# Design review: a minibinder against a RidA family protein

The starting design is a 91-residue minibinder that sits against a helix and a strand of its target, a RidA family protein from the Terrabacteria group.

Target sequence: MASPISQGTRFGNLVFVSGMGPLDPETKQLTATDIEGQVRSTLDNVDAVLQAGGSSLANTLKVNCYLRDMGDFPVWNKVFKEYFPGDPPARTTVQASAPREGVLVEIEAIGCIPD

Starting binder sequence: LKNASKADQARLEKKLKKLRKKVRLSQGSPELKAEVKKEIKAFQAEVAGFNPDDPFIKRMKLAGRNMMLALLVEGFRDPDNPVQREQRKNQ

The binder's third helix lies along the target helix running from Asp44 to Gly53. The loop that follows in the binder, from Val73 onward, reaches the target strand at Gly8, Thr9 and Arg10, while the binder's first helix approaches near target Gly53 and Gly54.

Every structure and binding effect here is a computed prediction, however plausible, and none has been measured. Each candidate carries one new binder mutation and is compared with the parent, the best design up to that point.

## 1. Phe76→Asn

Binding to the target under Phe76→Asn is predicted to be preserved. In the binder's loop, Phe76 covers target Gly8, Thr9, Arg10, Val15, Val49, Ala52 and Gly53. Asparagine gives up most of that packing but hydrogen-bonds to the backbone of Gly8 and Val49, and binder Gly75 adds a bond to target Gln7. These polar contacts may compensate for the lost ring. The parent keeps Phe76.

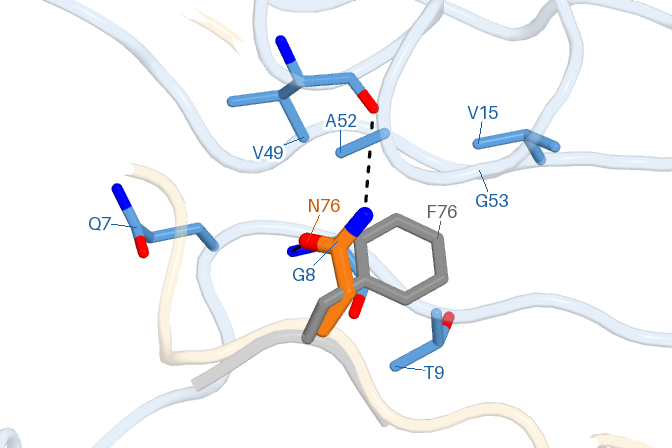
Phe76→Asn near target Gly8, Val15 and Val49, with the old side chain in gray, the new one in orange and target residues in blue. Throughout, dashed lines are the polar contacts of just the one model drawn; the discussion ignores those that don't recur across predictions.

## 2. Phe76→Val

The predicted call on Phe76→Val is reduced binding. The candidate has no reliable docked structure, so its contacts cannot be read. Valine has neither the reach of phenylalanine nor the hydrogen-bonding amide of asparagine, which may leave it poorly suited to this site. The parent is unchanged.

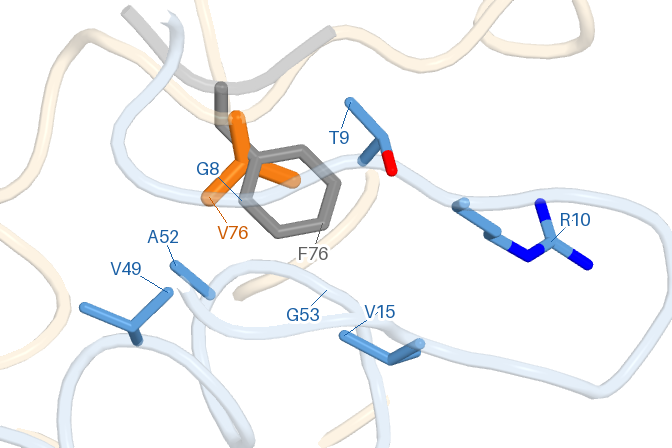
Phe76→Val with target Gly8, Thr9, Arg10, Val15 and Val49.

## 3. Ala70→Ser

In the model, Ala70→Ser appears to boost binding. On the binder's third helix, Ala70 rests against target Gln51 and Ala52; serine keeps both and also reaches Ala48. Binder Val23 replaces Gln27 as a contact for target Ala52. The hydroxyl makes no hydrogen bond to the target, so a closer fit between the helices is the likelier explanation. Ser70 is carried forward.

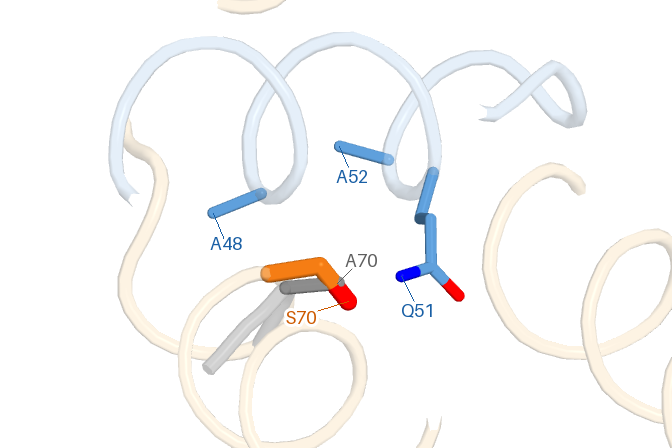
Ala70→Ser with target Ala48, Gln51 and Ala52.

## 4. Arg20→Leu

Binding under Arg20→Leu is predicted to be severely impaired. From the binder's first helix, Arg20 hydrogen-bonds to target Gln51 and lies against Gly54 and Ser56 in the loop beyond. Leucine contacts only Gln51, and binder Gln27 again replaces Val23 at target Ala52. A shorter, nonpolar side chain seems a poor match for this polar stretch. Arg20 stays.

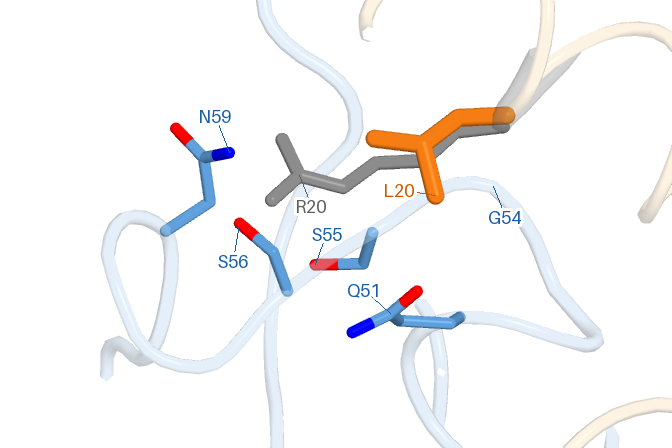
Arg20→Leu with target Gln51, Gly54 and Ser56.

## 5. Val73→Ile

For Val73→Ile, the prediction is enhanced binding. At the start of the binder's loop, both side chains contact target Gln7, Val49 and Ala52, so the extra carbon probably fills the same largely nonpolar space more fully. Binder Gly75 also gains a hydrogen bond to Gln7 and Arg20 settles against Gln51, while Val23 leaves Ala52. Ile73 joins Ser70 in the parent.

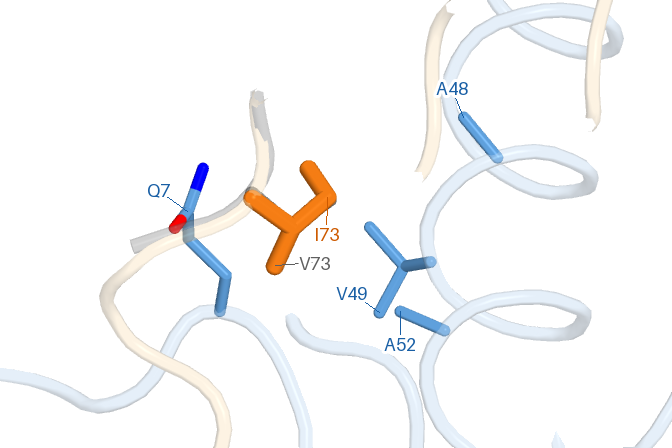
Val73→Ile with target Gln7, Val49 and Ala52.

## 6. Ala63→Glu

As modelled, Ala63→Glu appears to compromise binding badly. Ala63, on the third helix, hydrogen-bonds through its backbone to target Gln51, whereas glutamate only grazes that residue. Binder Arg20 loses target Gly54 and Ser56, and Arg24 loses Gly54. New hydrogen bonds from binder Ser70 and Gly75 do not make up the difference. A larger, acidic side chain near target Asp47 may shift the helices. Ala63 is retained.

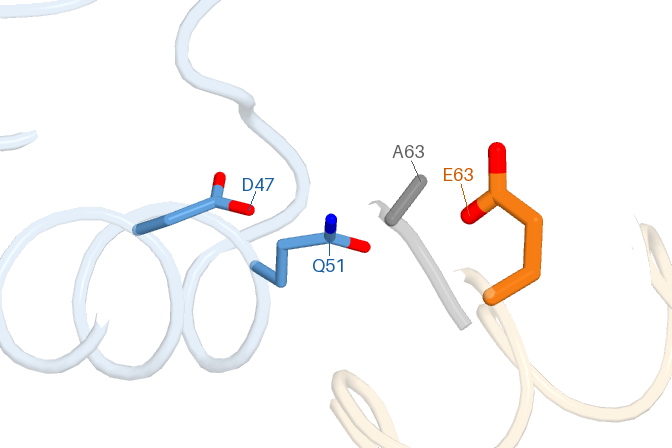
Ala63→Glu with target Asp47 and Gln51.

## 7. Ser70→Ala

Predicted binding under the reversion Ser70→Ala is essentially preserved. Alanine now touches the same target residues as serine, Ala48, Gln51 and Ala52, and binder Gln27 regains Ala52. With Ile73 present, the hydroxyl seems dispensable, which suggests that small size matters more than polarity here. The parent keeps Ser70.

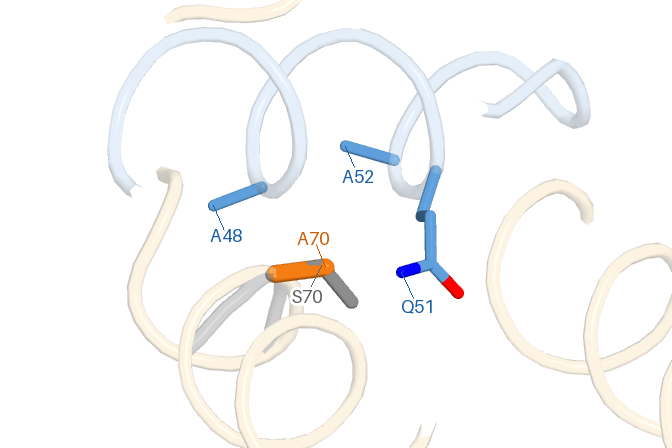
Ser70→Ala with target Ala48, Gln51 and Ala52.

## 8. Ser70→Glu

The computed verdict on Ser70→Glu is greatly reduced binding. Serine fits against target Ala48, Gln51 and Ala52, but the glutamate candidate cannot be placed on the target with confidence. That closely packed helix face probably offers neither room for a long side chain nor a partner for its charge. Ser70 stays.

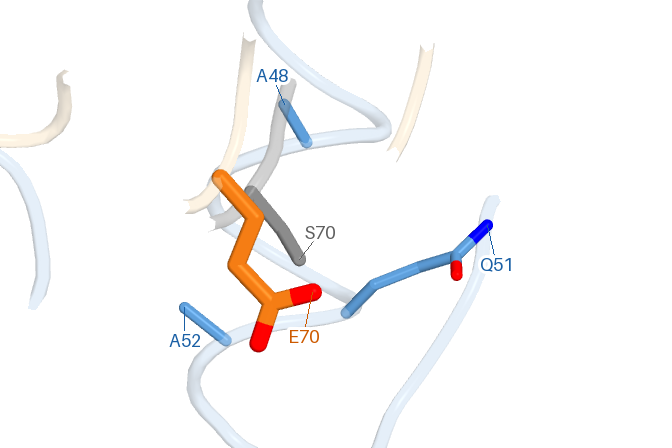
Ser70→Glu with target Ala48, Gln51 and Ala52.

## 9. Asn66→Tyr

According to the prediction, Asn66→Tyr appears to weaken binding sharply. In the parent, this third-helix asparagine lies against target Asp44 and Asp47 and hydrogen-bonds to both. The tyrosine candidate's placement is too uncertain to interpret. A compact amide suits the two carboxylates, and a bulky ring would plausibly break those bonds and crowd the helices. Asn66 is kept.

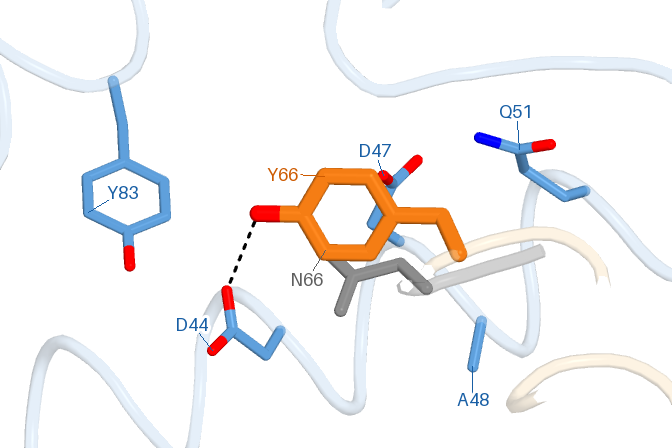
Asn66→Tyr with target Asp44, Asp47 and Ala48.

## 10. Arg77→Glu

Binding under Arg77→Glu is expected to be preserved. This binder loop residue pairs its backbone with that of target Gly8 and Arg10. Glutamate keeps both hydrogen bonds and loses only the packing against Thr9. Tolerance of a charge reversal suggests that the main chain does the work here. The parent retains Arg77.

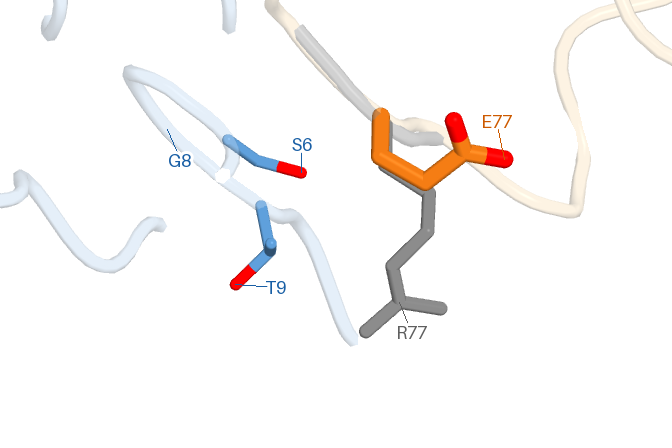
Arg77→Glu with target Ser6, Gly8 and Thr9.

## 11. Arg20→Gln

The predicted call on Arg20→Gln is much weaker binding. Binder Arg20 spans target Gln51, Gly54 and Ser56, while glutamine only brushes Gln51. Binder Gln27 picks up target Ala52, to little apparent benefit. Since a polar replacement fares poorly, as leucine does, arginine's length or charge probably matters. The parent is unchanged.

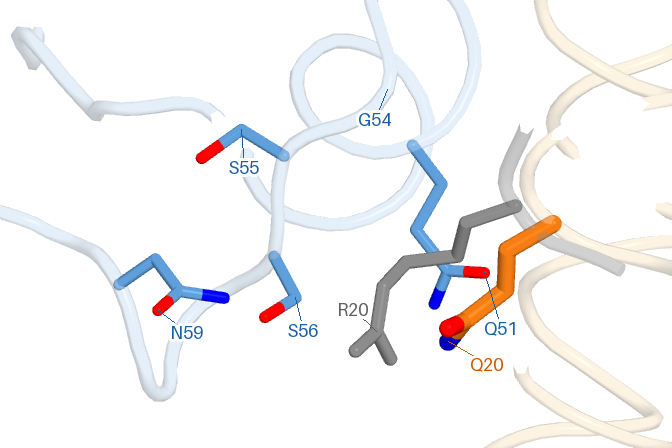
Arg20→Gln with target Gln51, Gly54 and Ser56.

## 12. Leu69→Lys

In the model, Leu69→Lys appears to strengthen binding. Leu69, on the third helix, makes only glancing contact with target Pro25 and Ala48, whereas lysine packs properly against Pro25. Its flexible chain may reach the proline ring more easily. Its charge may also suit a region containing target Glu26 and Asp44, although no salt bridge appears. Lys69 is carried forward with Ser70 and Ile73.

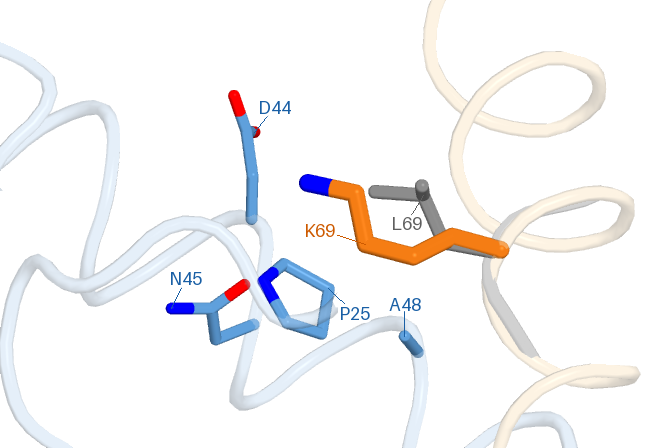
Leu69→Lys with target Pro25, Asp44 and Ala48.

## 13. Lys69→His

Binding under Lys69→His is predicted to be heavily impaired. Histidine keeps target Pro25, adds Asn45 and Ala48, and hydrogen-bonds to Asn45; binder Ser70 and Ile73 also gain contacts with Ala48. On the first helix, however, Lys17 loses its bond to the backbone of target Asp115. Arg20 loses its packing on Gln51 and Ser56, though it gains a hydrogen bond to Gln51. Those losses, or the loss of lysine's charge, may outweigh the local gains, but the contacts do not settle it. Lys69 stays.

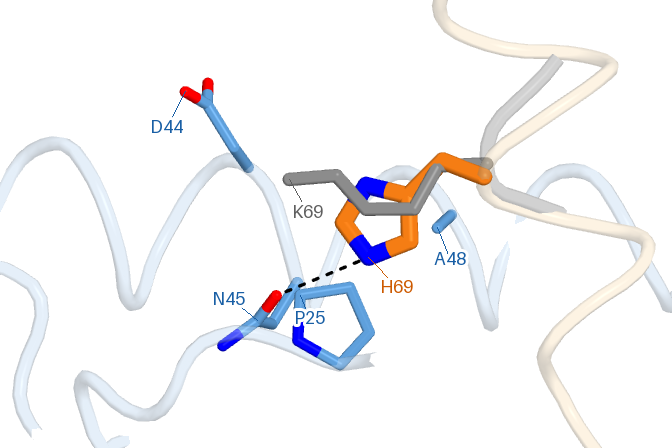
Lys69→His with target Pro25, Asn45 and Ala48.

## 14. Phe76→Glu

For Phe76→Glu, the prediction is a large reduction in binding. Of the broad patch under the ring, glutamate touches only target Gly8. Binder Gly75 loses its hydrogen bonds to target Gln7, and Arg77 loses its bond to Gly8. Unlike asparagine, a carboxylate cannot donate hydrogen bonds to backbone carbonyls, and placing its charge on this largely nonpolar patch probably unseats the loop. Phe76 is retained.

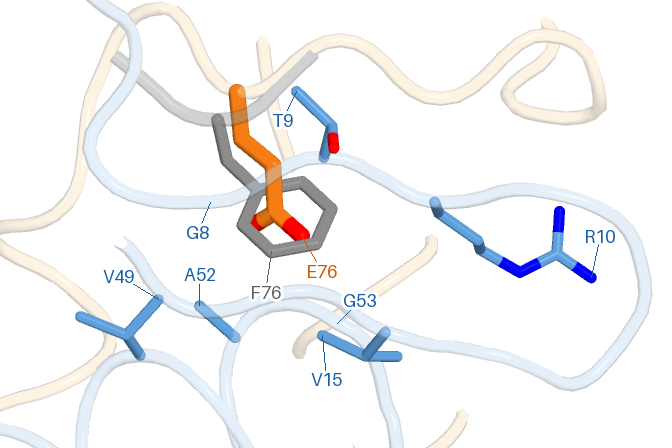
Phe76→Glu with target Gly8, Val15, Val49 and Ala52.

## 15. Arg20→Met

As computed, Arg20→Met appears to compromise binding severely. Methionine skims target Gln51, Gly54, Ser55, Ser56, Asn59 and Pro114 without the firm packing that arginine makes on Gln51, Gly54 and Ser56. A long, flexible chain seems insufficient. Taken with leucine and glutamine, this points to arginine's charged tip and full reach. Arg20 stays.

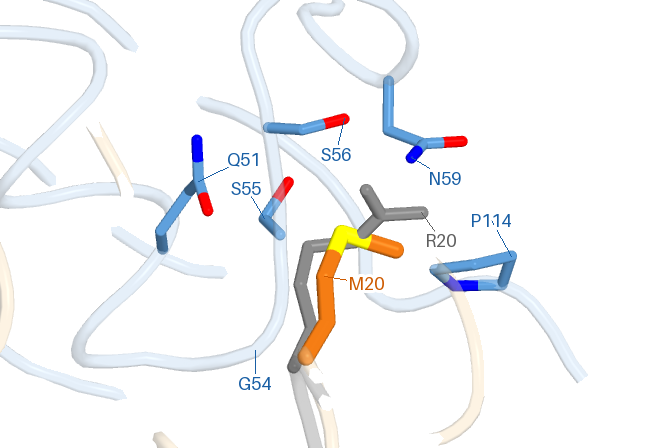
Arg20→Met with target Gln51, Gly54, Ser56 and Pro114.

## 16. Phe76→Val

Binding under Phe76→Val, now on the parent carrying Lys69, Ser70 and Ile73, is again predicted to be impaired. This time the contacts are readable: valine keeps most of phenylalanine's partners but misses target Val15. Binder Gly75 loses its backbone pairing with target Gln7, while Lys69 gains a hydrogen bond to Asn45. Valine seems to underfill the site without offering asparagine's compensating bonds. The parent stands.

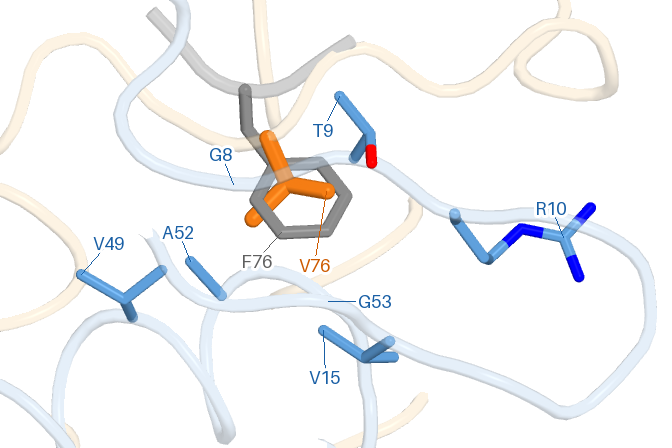
Phe76→Val with target Gly8, Arg10, Val15 and Val49.

## The best design

The best design is candidate 12, which combines Leu69→Lys, Ala70→Ser and Val73→Ile. It is predicted to bind far better than the starting design, and its interface is modelled with confidence.

Final binder sequence: LKNASKADQARLEKKLKKLRKKVRLSQGSPELKAEVKKEIKAFQAEVAGFNPDDPFIKRMKLAGRNMMKSLLIEGFRDPDNPVQREQRKNQ

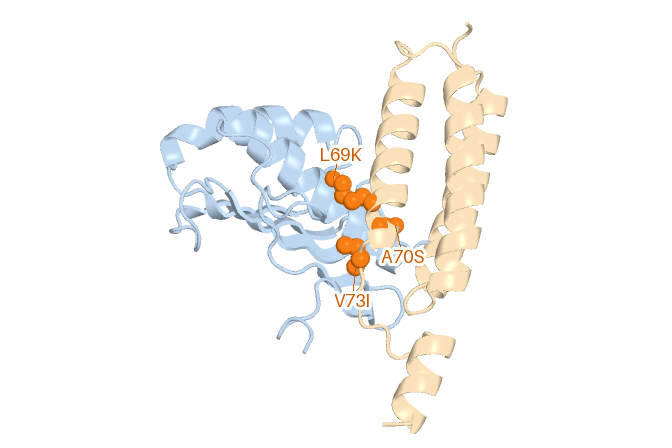
The final complex, with the target in pale blue, the binder in pale orange and side chains that differ from the start as orange spheres.

## What this target wants

Along the target helix, the predictions favor compact binder side chains: alanine at 63 beside target Gln51, asparagine at 66 bonding to Asp44 and Asp47, and serine or alanine at 70 against Ala48, Gln51 and Ala52. They disfavor glutamate at 63 or 70 and tyrosine at 66.

On either side, they favor reach and positive charge. Binder Arg20 spans target Gln51, Gly54 and Ser56, and leucine, glutamine and methionine are all poor substitutes. Against target Pro25, Lys69 is preferred to leucine and strongly preferred to histidine, despite histidine's additional contacts.

In the binder's loop, the predictions favor isoleucine over valine at 73. Position 76 suits either phenylalanine for broad packing or asparagine for bonds to the target backbone, the latter tried only in the starting design; valine and especially glutamate are best avoided. Position 77 accepts either charge, with its backbone still paired to the target strand. Binder Asp78 and Asp80 form salt bridges with target Arg10 in the final model, but their contribution is untested.